# Substitutions in a minibinder against a YCII-related protein

The target was a YCII-related domain-containing protein from Hyphomicrobiales.

Target sequence: MYVILLRFSSNKQAASSHMAGHNEWIRTGVADGVFLVVGSLQPQQGGAIIARGESREAIEQRVASDPFVREDVVRPEILEMSVNVVADSMAFLTENQAA

Starting 70-residue minibinder: SEQEEEFRRALEIFLEILEEMREKAGSSEDLEKLYREIKEALEKGADEEEFDKILGEMWSITQAYLAASQ

Folding the sequences together gives this model.
């Protein structure tokens, strides 16, 4: 399971030109079943994504394809997280950790 | 300054994005508030702190509209 941080860079003003492509990238990740949660870091530090269901190599390649990453609007950090405890409604998060 | 001019151009593009969202998916209280905030920032000039606030709001609102249009 991954926590992906997308922190704004010094080129963050370029976000305006790439926001549609970034949002399509978000849509694709959600549709593929990889992105579980997408949100904004507070205060105004960029975005964060909770992801699962693919290898470290695969998630790195996926993140590299984000137009915001390619155009240096954000700089990604990918934290890999082992799931130890979940709320009852989130039990599905423990089903795939063996891989 | 060069940075201020870059912020102004980005803010103008943000207004165009909000106008397109309004036309395609309809308006909301949050959209109209952000639209006015950006117009005010263009009038008085935006520093980096104000730009960062607007950028974060744009990121949030465009993602919310994406989810609603699914």
């Amino acid at each position: 399971m991954y926590v992906i941080l997308l922190r704004f860079s010094s080129n963050k003003q370029a976000a305006s030109s790439h926001m549609a492509g970034h949002n399509e990238w978000i849509r694709t990740g959600v549709a593929d079943g990889v992105f579980l949660v997408v949100g904004s870091l507070q205060p105004q530090q960029g975005g964060a994504i909770i992801a699962r269901g693919e290898s470290r190599e695969a998630i790195e390649q996926r993140v590299a394809s984000d137009p915001f990453v390619r155009e240096d609007v954000v700089r990604p950090e990918i934290l890999e997280m082992s799931v130890n405890v979940v709320a009852d409604s989130m039990a599905f998060l423990t089903e795939n950790q063996a891989a | 300054s060069e940075q201020e001019e870059e912020f102004r151009r980005a803010l103008e593009i943000f207004l165009e994005i909000l106008e397109e969202m309004r036309e395609k998916a309809g308006s909301s209280e949050d959209l109209e508030k952000l639209y006015r905030e950006i117009k005010e920032a263009l009038e008085k000039g935006a520093d980096e702190e104000e730009f960062d606030k607007i950028l974060g709001e744009m990121w949030s609102i465009t993602q919310a509209y994406l989810a609603a249009s699914q």

All structures and binding outcomes here were computed predictions, not experimental measurements.

## Variant 1: E6H, A10H, I13Y, K53Q

With E6H, A10H, I13Y and K53Q, predicted affinity fell sharply, so the start remained the working design. On the binder's first helix, Glu6 and Ala10 had met target Gln13, and Ile13 had rested against target Ser16. Lys53, on the third helix, had touched target Gln44. The variant could not be placed reliably on the target. The new rings may have crowded the interface, but no substitution could be singled out.

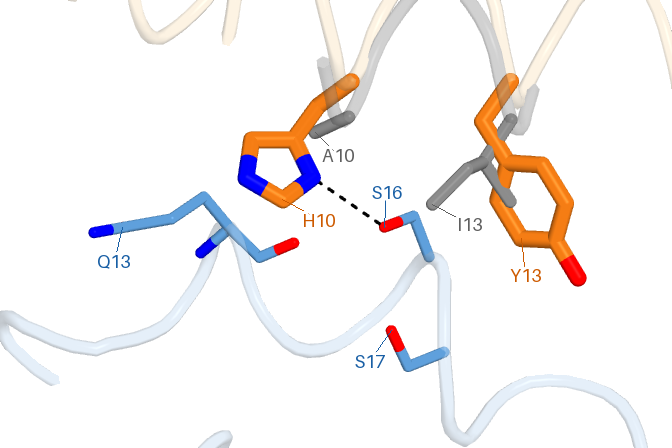
A10H and I13Y near target Gln13, Ser16 and Ser17, with old side chains gray, new ones orange and target residues blue. The close-ups each come from a single predicted structure, whose polar contacts are dashed; some don't hold up in repeat predictions, and the text doesn't count them.

## Variant 2: L66F

Predicted binding after L66F was about the same, and leucine stayed. Late in the third helix, Leu66 had lain against target Asn23 and Arg27, whereas phenylalanine kept only Asn23. The site apparently had room for a ring without rewarding it.

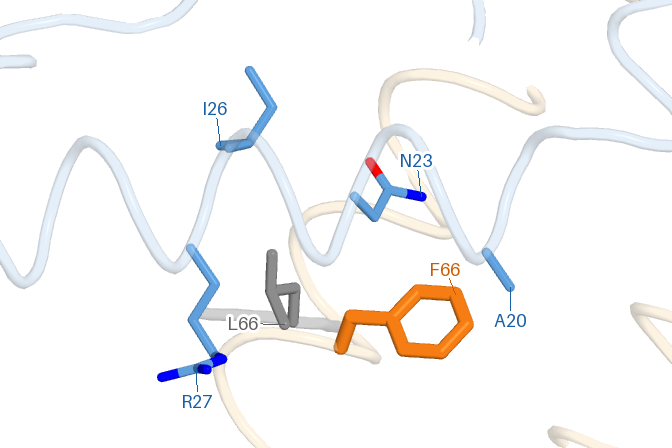
L66F beside target Ala20, Asn23, Ile26 and Arg27.

## Variant 3: F7Y, S60T, T62N, Q63L

For F7Y, S60T, T62N and Q63L together, computed binding went up, and this became the working design. Binder Gln63 had only grazed the target, but leucine settled onto the target strand at Val38, Gly39 and Ser40. Glycine has no side chain, so it can leave a flat patch for a nonpolar group to cover.

Binder Tyr7 made firmer contact with target Gln13, while Thr60 and Asn62 preserved hydrogen bonds to target Ser40 and Asn23, respectively. Binder Trp59 lost target His22 but picked up Ser40. Leu63 was a plausible contributor, though the gain belonged to the whole set.

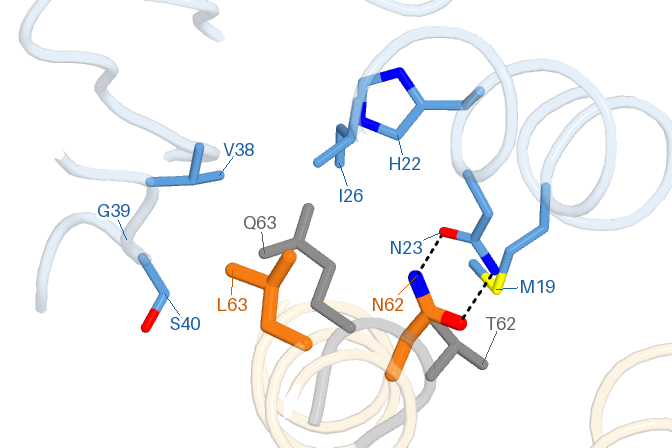
Q63L and T62N among target Met19, His22, Asn23, Ile26 and Val38 to Ser40.

## Variant 4: A10S, I17T, G56A, L63V

Following A10S, I17T, G56A and L63V, the target was predicted to be bound far more weakly, and the set was dropped. Binder Ile17 had covered target Met19, a contact threonine lost, and Val63 hardly reached the strand that leucine had covered. Binder Ser10 added hydrogen bonds to target Ser16 and the Gln13 backbone, and Ala56 met target Gln44. These additions probably could not repay the lost nonpolar packing.

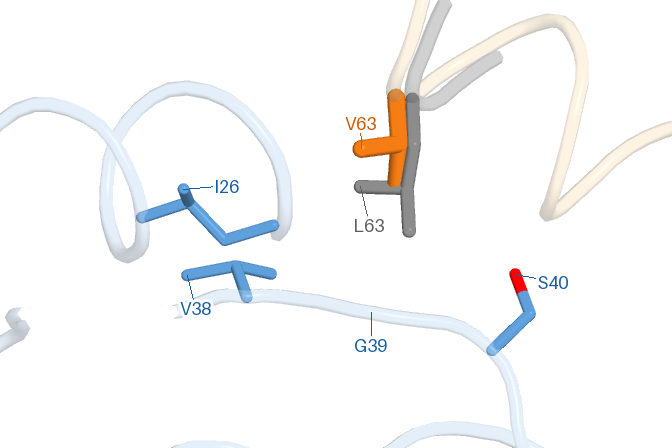
L63V facing target Ile26, Val38, Gly39 and Ser40.

## Variant 5: A46V, E50T, S69T

Introducing A46V, E50T and S69T improved modelled binding, and all three were carried forward. Binder positions 46, in a loop, and 50, in the third helix, had no lasting contact with the target before or after. Thr69 just brushed target Arg27, which serine had not done. The contacts did not explain the gain.

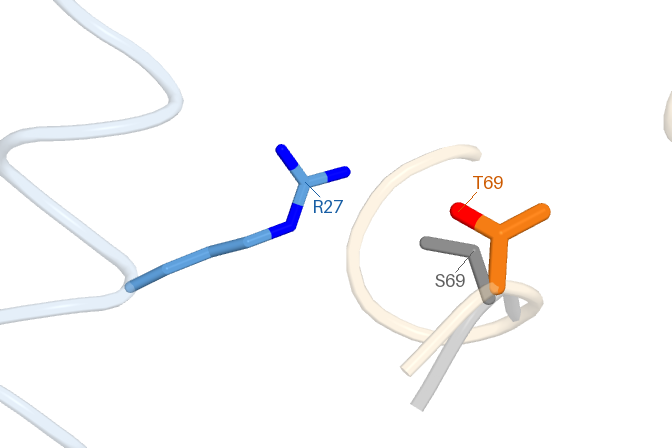
S69T near target Arg27.

## Variant 6: M21Y

According to the model, M21Y enhanced recognition of the target, so it joined the working design. Met21, in the binder's first helix, had made no consistent contact, while tyrosine hydrogen-bonded to target Asn23. Its rigid ring holds a hydroxyl far from the backbone, which likely brought the asparagine's amide within reach.

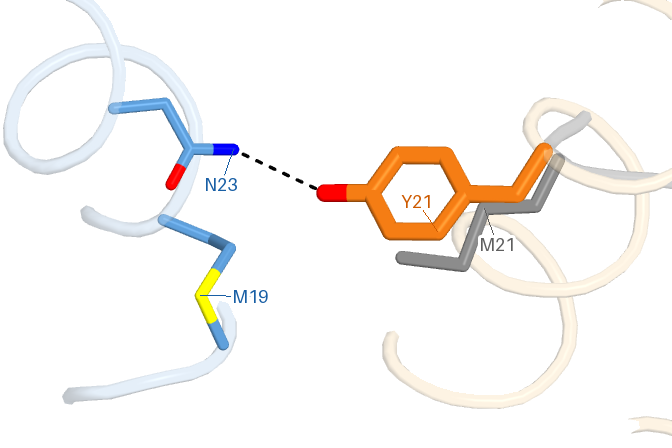
M21Y beside target Met19 and Asn23.

## Variant 7: L63I

When the binder carried L63I, its predicted affinity fell, and leucine was retained. Leu63 had covered target Val38 through Ser40, but isoleucine only skimmed Ile26 and Val38. The two are equally large and similarly hydrophobic, which pointed to shape: isoleucine branches next to the backbone, and leucine one carbon farther out.

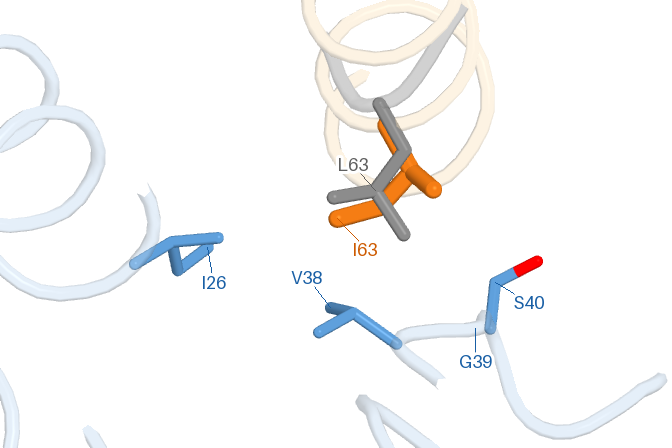
L63I opposite target Ile26, Val38, Gly39 and Ser40.

## Variant 8: F14R, G56V, N62T

Computed binding after F14R, G56V and N62T was much weaker, and none was kept. Binder Phe14 had lain against target Ala15 and Ser16, Gly56 close to target Phe8 and Gln44, and Asn62 against target Met19 and Asn23. No dependable bound arrangement emerged. Thr62 had made those same contacts in the starting design, so suspicion fell more on replacing a ring with a charge or wedging valine into a glycine's space.

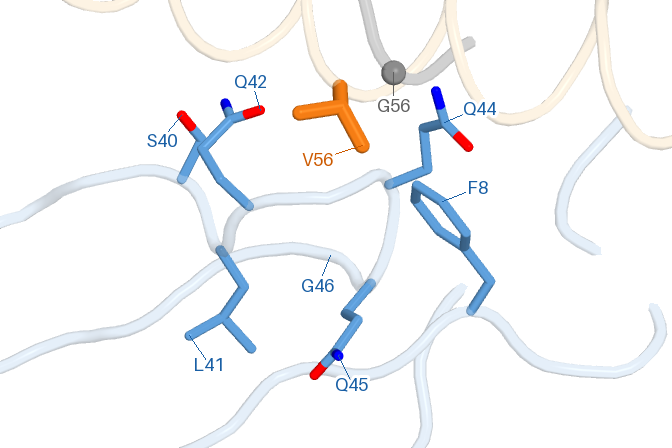
G56V among target Phe8, Ser40, Leu41, Gln42, Gln44, Gln45 and Gly46.

## Variant 9: F14W

The prediction for F14W was a drop in binding, so phenylalanine stayed. Tryptophan kept the contacts with target Ala15 and Ser16 and extended to Met19, but binder Ile17 lost its own hold on that methionine. The larger ring seemed to displace a neighbor's packing.

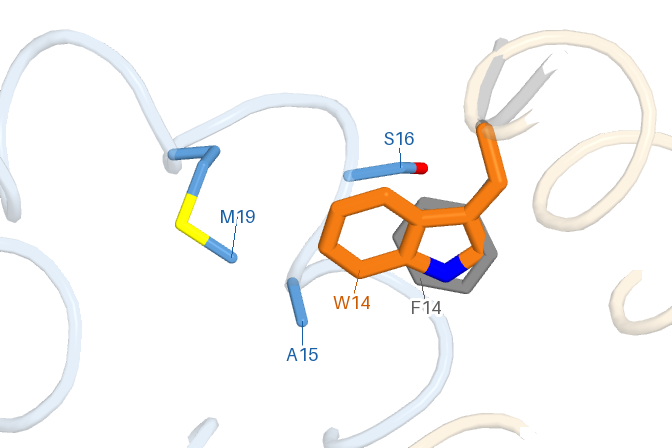
F14W against target Ala15, Ser16 and Met19.

## Variant 10: L63T

Following L63T, modelled binding was weaker than for the working design, which stood unchanged. Threonine made only glancing contact with target Val38, Gly39 and Ser40. Like valine and isoleucine, it branches next to the backbone, and it apparently could not lie across the strand as leucine did.

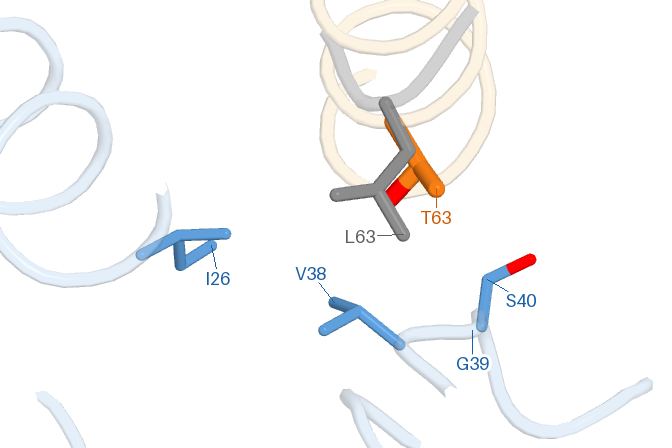
L63T near target Ile26, Val38, Gly39 and Ser40.

## Variant 11: D52A, K53A, L66M

Together, D52A, K53A and L66M severely impaired predicted binding and were discarded. Ala52 gave up the aspartate's salt bridge to target Lys12, while position 53 remained marginal to target Gln44. Met66 kept leucine's contacts with target Asn23 and Ile26 and added Arg27. Elsewhere, binder Ile17 lost target Met19, Tyr21 lost its hydrogen bond, and Leu63 lost target Ser40. The missing charge pair was a reasonable suspect, but the disruption was widespread.

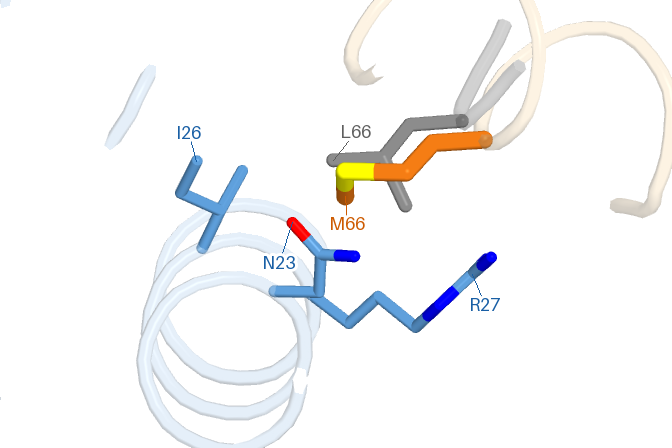
L66M beside target Asn23, Ile26 and Arg27.

## Variant 12: S27A

In the model, S27A left recognition essentially intact, and it was not adopted. Neither serine nor alanine at this binder loop position engaged the target, so the hydroxyl seemed dispensable.

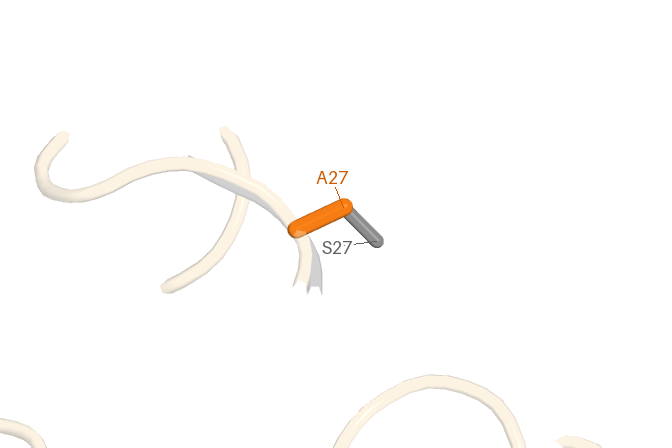
S27A, with no target residue close enough to be drawn.

## Variant 13: I13K, E23R, D30A

With I13K, E23R and D30A, predicted affinity held steady, and the working design did not change. Binder Lys13 kept isoleucine's contact with target Ser16 and added a hydrogen bond to Ser17, as a long carbon chain with a polar tip can. Binder Tyr7 lost its packing against target Gln13, perhaps offsetting that. Binder positions 23 and 30 stayed out of the interface.

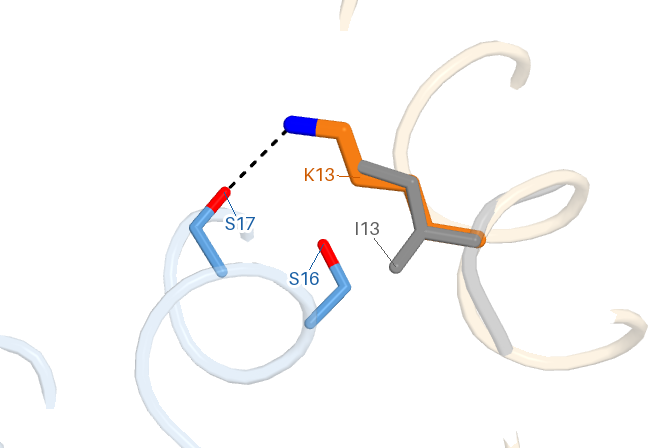
I13K next to target Ser16 and Ser17.

## Variant 14: E6S, E48W, L63D

Modelled binding after E6S, E48W and L63D was far weaker, and the set was rejected. Binder Ser6 lost the glutamate's hydrogen bond to target Gln13. Trp48 gave up a salt bridge to target Lys12 and found no replacement. Asp63 touched target Gly39 and hydrogen-bonded to the Ser40 backbone, but lost Val38 and put a charge on the patch leucine had covered. Any of these could have contributed.

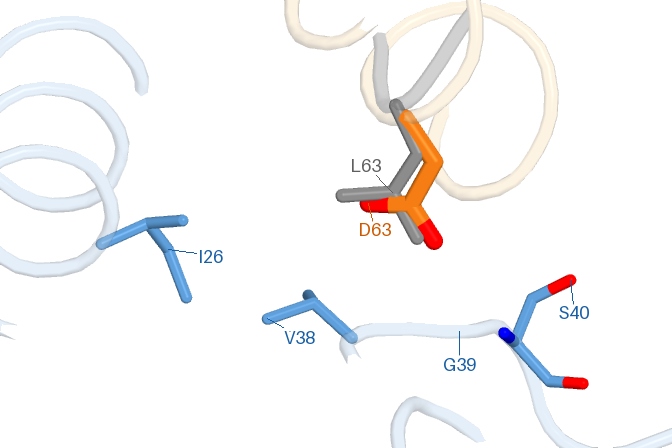
L63D at target Ile26, Val38, Gly39 and Ser40.

## Variant 15: L55R

For L55R, computed binding was down steeply, so leucine remained. Leu55, in the third helix, had nestled against target Phe8 and Lys12. Arginine touched both but brought its positive charge close to the lysine's. Repulsion, plus the cost of burying a charge beside an aromatic ring, was the likely cause.

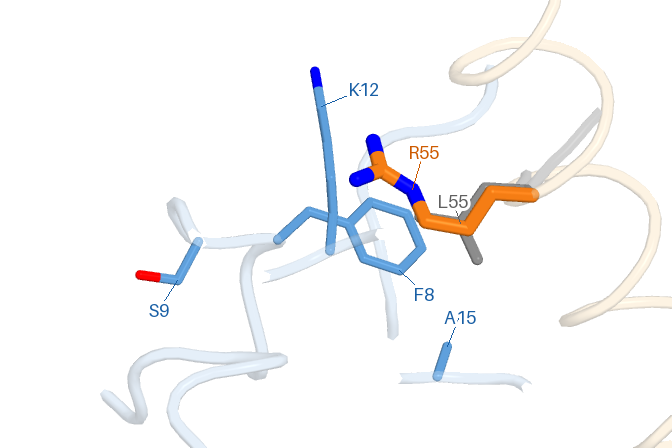
L55R among target Phe8, Ser9, Lys12 and Ala15.

## Variant 16: R22E, E23R, E57D

Following R22E, E23R and E57D, the target was predicted to be bound about as well as before, and none was carried forward. The charge swaps at binder positions 22 and 23 lay outside the interface. Asp57 hydrogen-bonded to target Gln44, which glutamate had merely grazed. A bond to a loop glutamine may gain little over bonding to water.

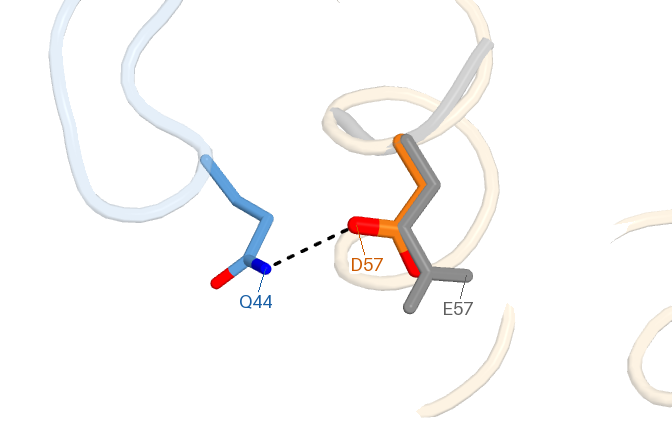
E57D near target Gln44.

## Variant 17: A10S, L31Q, L42V

Introducing A10S, L31Q and L42V had no appreciable effect on predicted binding, and the working design stood. Binder positions 31 and 42, in the second helix, never engaged the target. Where Ala10 had rested against target Gln13, serine hydrogen-bonded to its backbone and to Ser16. This tolerance suggested that the large loss in variant 4 came from its other substitutions.

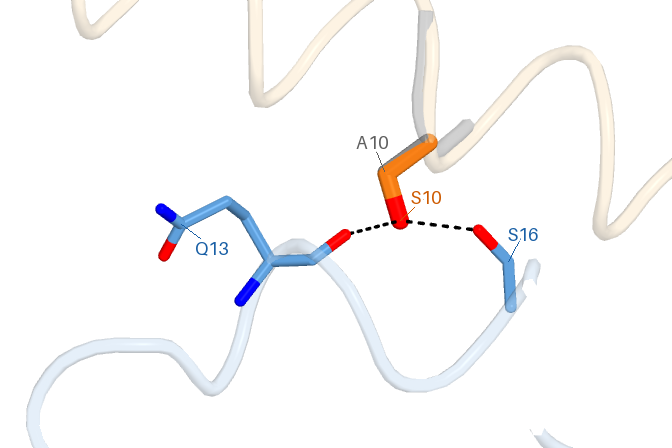
A10S beside target Gln13 and Ser16.

## The final design and what the target wants

The best design was variant 6, which carried F7Y, M21Y, A46V, E50T, S60T, T62N, Q63L and S69T. It was predicted to bind far better than the start, with a confidently modelled interface.

Final sequence: SEQEEEYRRALEIFLEILEEYREKAGSSEDLEKLYREIKEALEKGVDEETFDKILGEMWTINLAYLAATQ

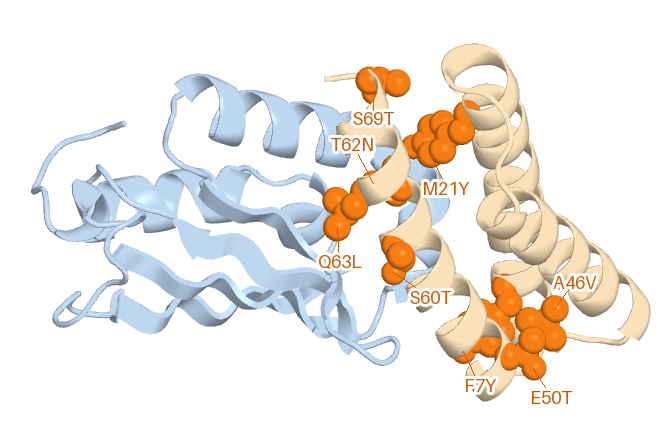
The final complex, with the target pale blue, the binder pale orange and side chains that differ from the start as orange spheres.

The predictions favored a nonpolar center on the binder's third helix. Leu55 lay against target Phe8 and Lys12, and Leu63 covered target Val38 to Ser40. Between them, Trp59 met target Leu6, Phe8, Ser40, Gly46, Gly47, Phe68 and Val74, although it was never varied. On the first helix, Phe14 was preferred to tryptophan, and Ile17 covered target Met19.

Around that center, the favored design matched polar groups. Binder Glu48 and Asp52 paired with target Lys12, and Tyr21 and Asn62 hydrogen-bonded to target Asn23. Binder Glu6, Thr60 and Thr69 bonded to target Gln13, Ser40 and Arg27, respectively. Of these, only Tyr21 was tested alone, and extra hydrogen bonds from binder positions 10, 13 and 57 came with no net gain.

The predictions argued against a positive charge at binder position 55, side chains that branch next to the backbone at 63, and a larger ring at 14. Less certainly, since these came in groups, they disfavored removing the acids facing target Lys12 or enlarging binder Gly56.